# Minibinder variants against a bacterial antibiotic biosynthesis monooxygenase

Target, antibiotic biosynthesis monooxygenase: MDIYHVWCNLKPGVDDTEFADSAHAYLQHLCEEGSLANYRLTRRKLGLGHPNLPEWNILLEFEDMTQMDQAFSSVASRADPVESFHYAVNSKVQDVFFALYRDFPDAFRERGEERF

Starting binder: SEEEELEEYKAFLRQTLAQFKIMYTRLKAHLELVESGESNDADAKDIKFMRKFTGAWEAGEIEKNYNPDN

Predicted structure:
């Protein structure tokens, strides 16, 4: 799996359940159209986390980079309905950063080829 | 108001474009390491993604789509 992490805080005054509803609607739509395999919407618990990490961590799981390309191409085109869903979520957040992770070891890994 | 909604939407477009620019910078640097043989950390699907995304950026396709005046 290729796993895209989005870290973010909500903008001041954004209702947390309204944000969650918008995020679920967006990510469920991506799953239904085959652009996303699975997702998790997670929030910091009990204040336990590095102070530089935003409150929300959204995990987007792609089967492979071909599926991720479909999702990013849809967003990059700015075409509806994905644009409306993307706007409904990303207009509510601030302090956004992202990271792309993968399952390890990956399927193409051979022992003794530990150069990245 | 409609004016506030328009300005919020333009801010969203600028924020999204800024995120894509960061992605371009990082993917372009990594693709150069892979193509020079300095990294073996990418398979064929990874390389295809990096080439497609960075190529779309260099051609101005992403900037055109996220221009707040369109």
């Amino acid at each position: 799996m290729d796993i895209y992490h989005v870290w973010c805080n909500l903008k001041p005054g954004v209702d947390d359940t309204e944000f969650a509803d918008s995020a679920h609607a967006y990510l469920q739509h991506l799953c239904e159209e085959g652009s996303l395999a699975n997702y998790r919407l997670t929030r910091r618990k009990l204040g336990l986390g590095h102070p530089n990490l935003p409150e929300w961590n959204i995990l987007l799981e792609f089967e492979d980079m071909t599926q991720m390309d479909q999702a990013f191409s849809s967003v990059a085109s700015r075409a509806d309905p994905v644009e409306s869903f993307h706007y409904a979520v990303n207009s509510k957040v601030q302090d956004v950063f992202f990271a792309l992770y993968r399952d390890f070891p990956d399927a193409f890994r051979e022992r003794g080829e530990e150069r990245f | 108001s409609e004016e506030e909604e328009l300005e919020e939407y333009k801010a969203f477009l600028r924020q999204t474009l800024a995120q894509f620019k960061i992605m371009y910078t990082r993917l372009k640097a990594h693709l150069e390491l892979v193509e020079s043989g300095e990294s073996n950390d990418a398979d064929a699907k990874d390389i295809k993604f990096m080439r497609k995304f960075t190529g779309a950026w260099e051609a101005g396709e992403i900037e055109k789509n996220y221009n707040p005046d369109n």

All structures and effects on binding are computed predictions, plausible but never measured.

## M23R

Binder M23, in helix 1, packed against target Y4, F72 and F98. Relative to the starting design, M23R lowered predicted affinity. The variant could not be placed reliably on the target, probably because this aromatic patch offered a charged side chain little compensation for shedding water.

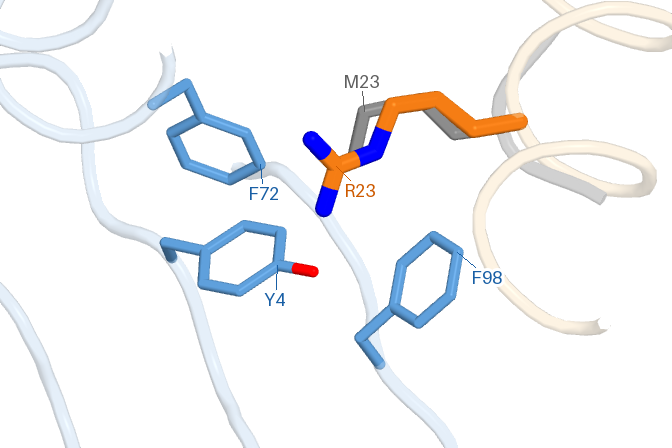
M23R overlaid on the earlier pose, with the old side chain gray, the new one orange, and target Y4, F72 and F98 blue. Here and below, any dashes link polar atoms that lie close in one sampled model; only those that persist from model to model count as bonds in the text.

## D43K

Binder D43, in the loop after helix 1, rested against target F108. Introducing D43K decreased predicted affinity. No dependable pose emerged, but a positive charge may have been unwelcome in a loop lying near target R102 and R109.

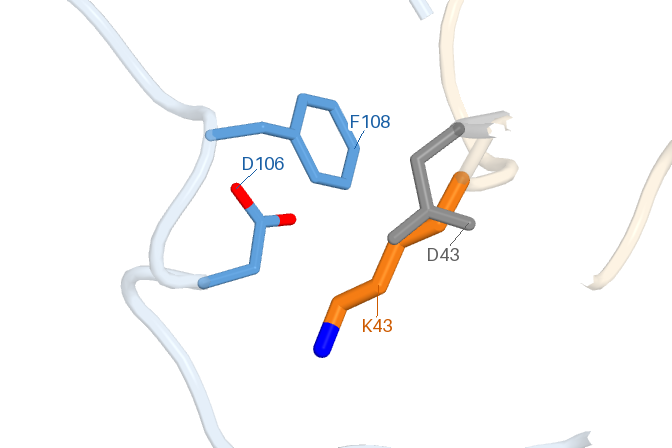
D43K overlaid on the earlier pose, with target D106 and F108.

## Q19L

Binder Q19, in helix 1, only grazed target V96 and F98. With the starting design still the baseline, Q19L lowered modelled affinity. Leucine would ordinarily suit such nonpolar neighbours, and the pose was too uncertain to explain the loss.

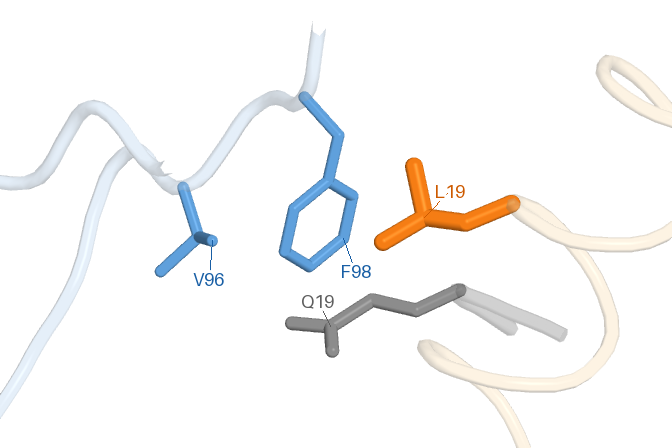
Q19L with target V96 and F98.

## Y9K/Y66W

Binder Y9, in helix 1, hydrogen-bonded to target E83 and touched Y87. Binder Y66, in helix 3, hydrogen-bonded to the target's V75 backbone and lay against A76 and R78. What Y9K/Y66W did was boost predicted binding, and it became the best design so far.

K9 formed a salt bridge with target E83 and still touched Y87, though it sat near positively charged R78. W66 spread across target V75, A76 and R78. Either the charge pair or the broader ring may have helped, but neither mutation was tested alone.

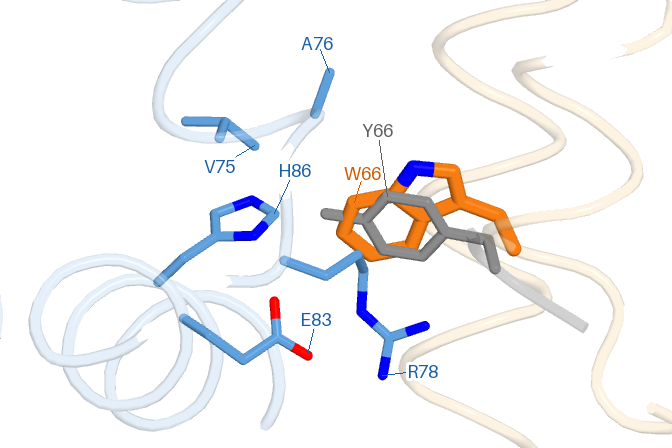
Y66W with target V75, A76, R78, E83 and H86.

## F49K

Binder F49, in helix 2, nestled against target M65, M68 and D69. The predicted consequence of F49K was greatly weakened binding, with no trustworthy pose. Although lysine could in principle pair with target D69, the methionines probably needed a hydrophobic partner.

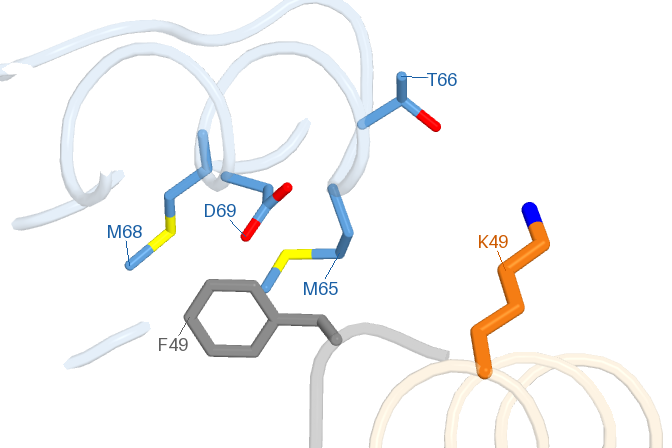
F49K overlaid on the earlier pose, with target M65, T66, M68 and D69.

## D43R

This variant put arginine in place of binder D43, the loop residue touching target F108. Its predicted affinity was lower than that of the best design so far. R43 kept that contact and gained a salt bridge to target D2, but binder G37 and S39 lost hydrogen bonds to target R115. The disturbance to the loop may have outweighed the new charge pair.

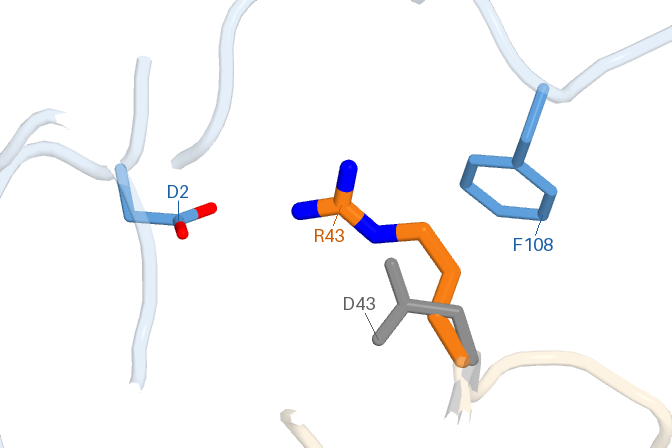
D43R with target D2 and F108.

## K9T/N40L

Binder K9 paired with target E83 and touched Y87, while the binder's loop residue N40 hydrogen-bonded to the target backbone at E113 and R115. Relative to the best design so far, K9T/N40L lowered predicted affinity. T9 only brushed target Y87, and L40 scarcely reached target F108 and R115. Lost polar contacts were a plausible cause, though this variant could not separate the two mutations.

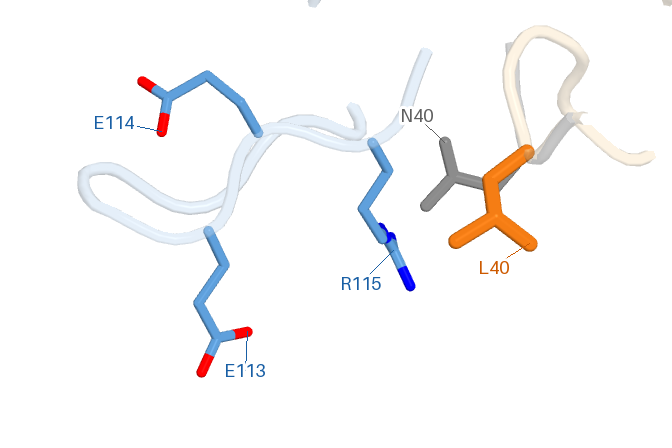
N40L with target E113, E114 and R115.

## F12Y

Binder F12, in helix 1, lay against target E83, H86, Y87 and N90. Introducing F12Y greatly increased predicted affinity, and the mutation was carried forward. Y12 kept that packing and added hydrogen bonds to target E83 and H86. Its hydroxyl apparently satisfied polar groups around a site that already fitted the ring.

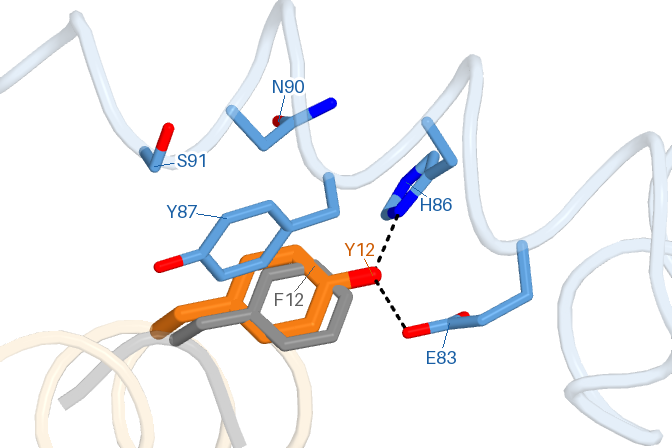
F12Y with target E83, H86, Y87, N90 and S91.

## E38A

Binder E38, in the loop, made only glancing contact with target R115. With the best design so far as the baseline, E38A raised predicted affinity and was kept. A38 hardly touched the target either, but the binder backbone gained hydrogen bonds from N40 to target R109 and from D41 to target R102 and R109. The benefit was probably indirect, with alanine letting the loop settle better.

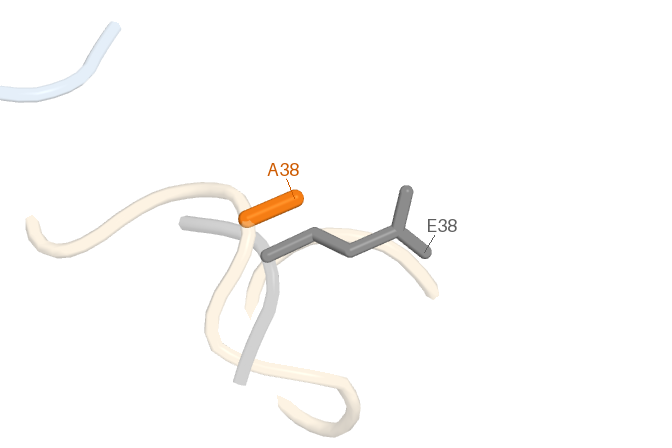
E38A, with no target residue close enough to draw.

## D43R again

Binder D43 still touched target F108 when D43R was tried with F12Y and E38A present. What the mutation did here was reduce predicted binding. R43 traded that contact for a salt bridge to target E113, while binder N40 and D41 lost backbone hydrogen bonds to the target. Arginine again seemed to unsettle the loop.

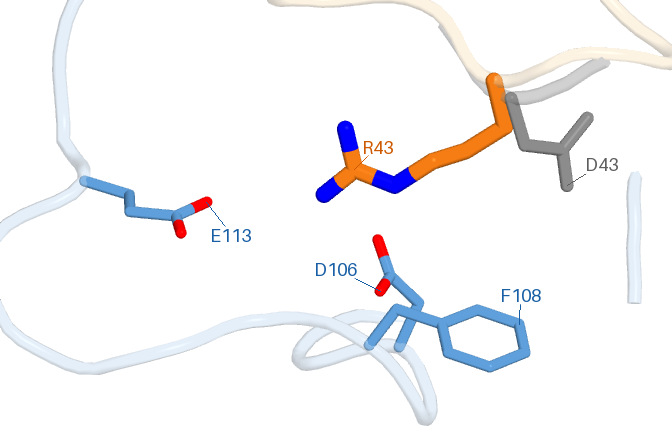
D43R with target D106, F108 and E113.

## D46V/F49W

In helix 2, binder D46 sat near the like charge of target D2, and binder F49 contacted target M65, M68 and D69. The consequence of D46V/F49W was weaker predicted binding. V46 touched target M65 and W49 kept the old ring's partners, but binder G37 and N40 lost hydrogen bonds to the target. Either mutation might have shifted the neighbouring loop.

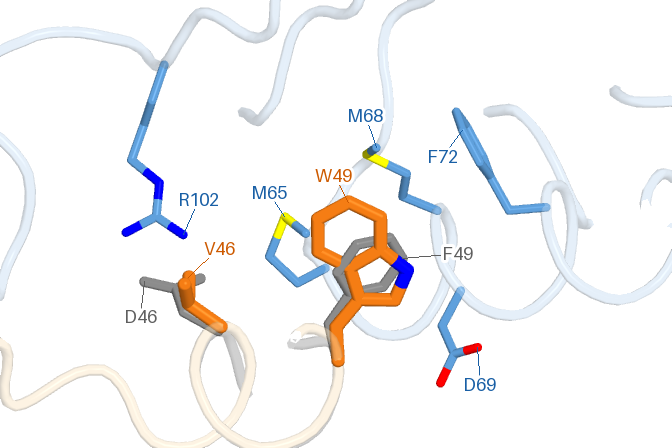
D46V/F49W with target M65, M68, D69, F72 and R102.

## N40T

Binder N40 hydrogen-bonded to target R109, E113 and R115. For variant N40T, predicted affinity was similar to that of the best design so far, and the mutation was not kept. T40 lost those bonds and merely skimmed target F108. The asparagine's network apparently mattered less than it looked, which also cautioned against blaming other losses on loop hydrogen bonds alone.

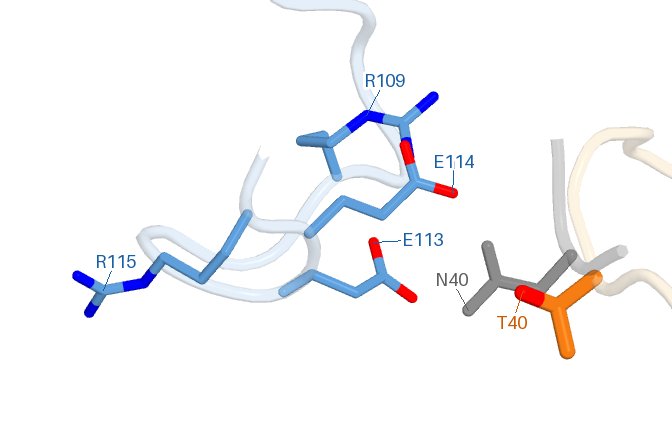
N40T with target R109, E113, E114 and R115.

## Q19Y

Binder Q19 by now packed against target V96 and F98. Relative to the best design so far, Q19Y lowered computed affinity. Y19 kept both partners, but binder Q15 lost its hydrogen bond to target N90, and binder N40 also lost contacts. Together with Q19L, this suggested that flexible, polar glutamine fitted better than more hydrophobic replacements.

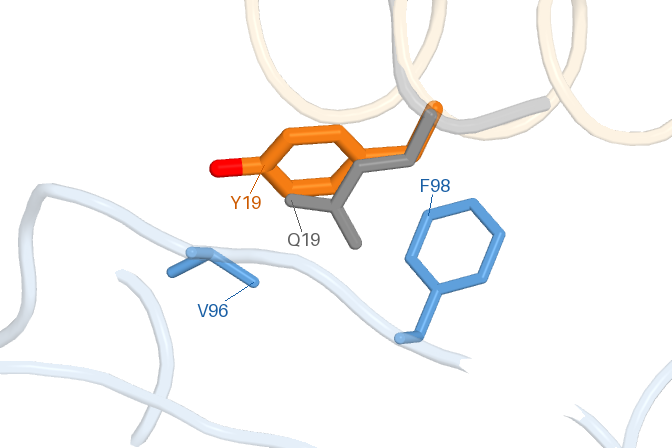
Q19Y with target V96 and F98.

## W66K

Binder W66 covered target V75, A76 and R78 and hydrogen-bonded to the A76 backbone. Introducing W66K sharply decreased predicted affinity. K66 formed a salt bridge with target E83 and a hydrogen bond to the V75 backbone, but packed only against A76. These polar contacts apparently could not replace a broad aromatic face.

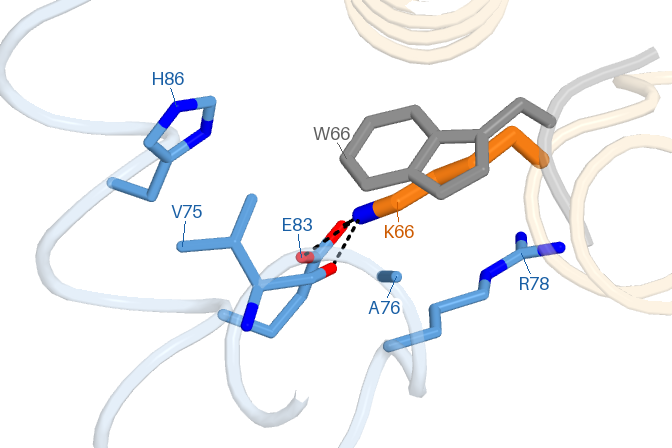
W66K with target V75, A76, R78, E83 and H86.

## Q15R

Binder Q15, in helix 1, hydrogen-bonded to the backbone of target N90. Q15R kept predicted affinity at about the level of the best design so far and was not adopted. R15 lost the bond and approached the like charge of target K11, so the position seemed tolerant.

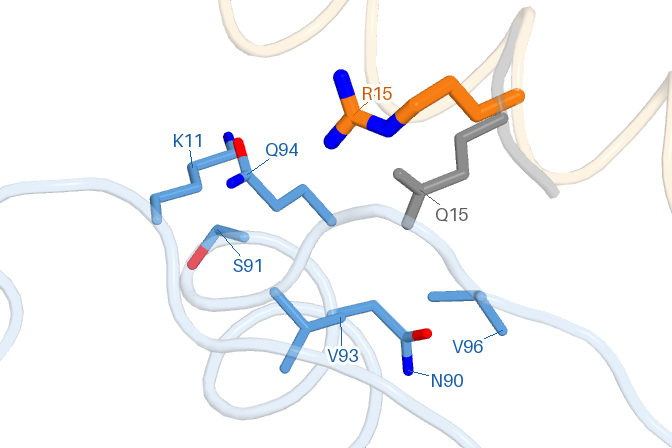
Q15R with target K11, N90, S91, V93, Q94 and V96.

## N40E

Binder N40, hydrogen-bonded to target R109, E113 and R115, was changed to glutamate. N40E essentially left predicted binding as it was, and asparagine stayed. E40 exchanged those bonds for a salt bridge with target R115. This may have compensated, although threonine had done about as well without one.

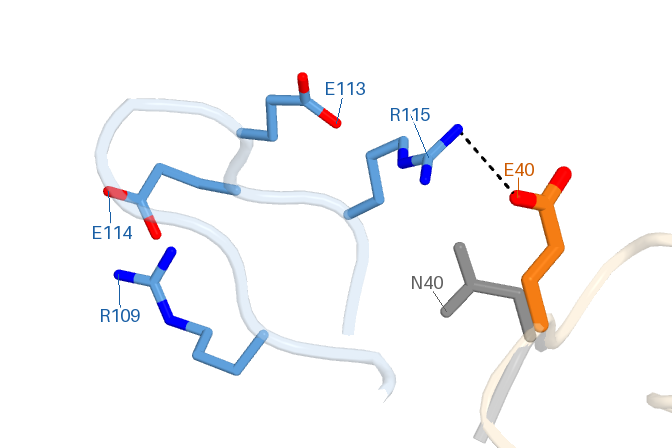
N40E with target R109, E113, E114 and R115.

## K45R

Binder K45, in helix 2, lay against target D64 and formed a salt bridge with it. The predicted consequence of K45R was preserved binding, and lysine was retained. R45 made the same contacts, suggesting that either positive side chain served.

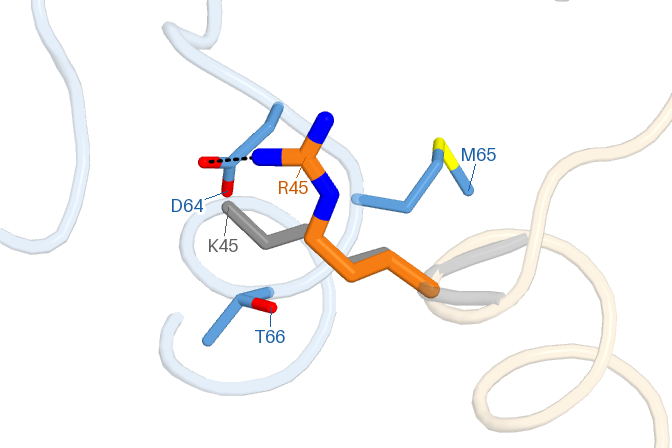
K45R with target D64, M65 and T66.

## Y9K/F12Y/E38A/Y66W

The best design overall carried Y9K/F12Y/E38A/Y66W. It was predicted to bind far better than the start, with a confidently modelled interface.

Final binder: SEEEELEEKKAYLRQTLAQFKIMYTRLKAHLELVESGASNDADAKDIKFMRKFTGAWEAGEIEKNWNPDN

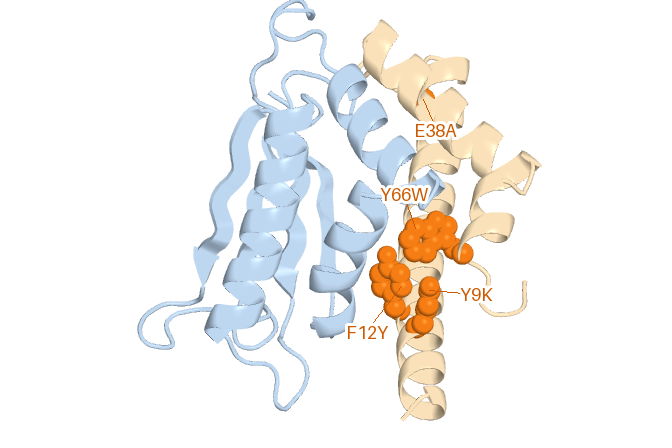
The final complex, with the target pale blue, the binder pale orange and the Y9K/F12Y/E38A/Y66W side chains as orange spheres.

## What the predictions favored

The predictions favored three aromatic anchors on the binder. Tyrosine at 12 packed and hydrogen-bonded at target E83 and H86, and phenylalanine at 49 covered target M65 and M68. Tryptophan at 66, introduced together with K9, lay over target V75, A76 and R78. Elsewhere on the binder, they favored nonpolar methionine at 23, glutamine at 19, small alanine at 38 and aspartate at 43. Binder positions 15, 40 and 45 tolerated the single mutations tried.

They argued against positive side chains at binder positions 23, 43, 49 and 66, even where a salt bridge formed, and against leucine or tyrosine at 19. The pairs K9T/N40L and D46V/F49W were also disfavored.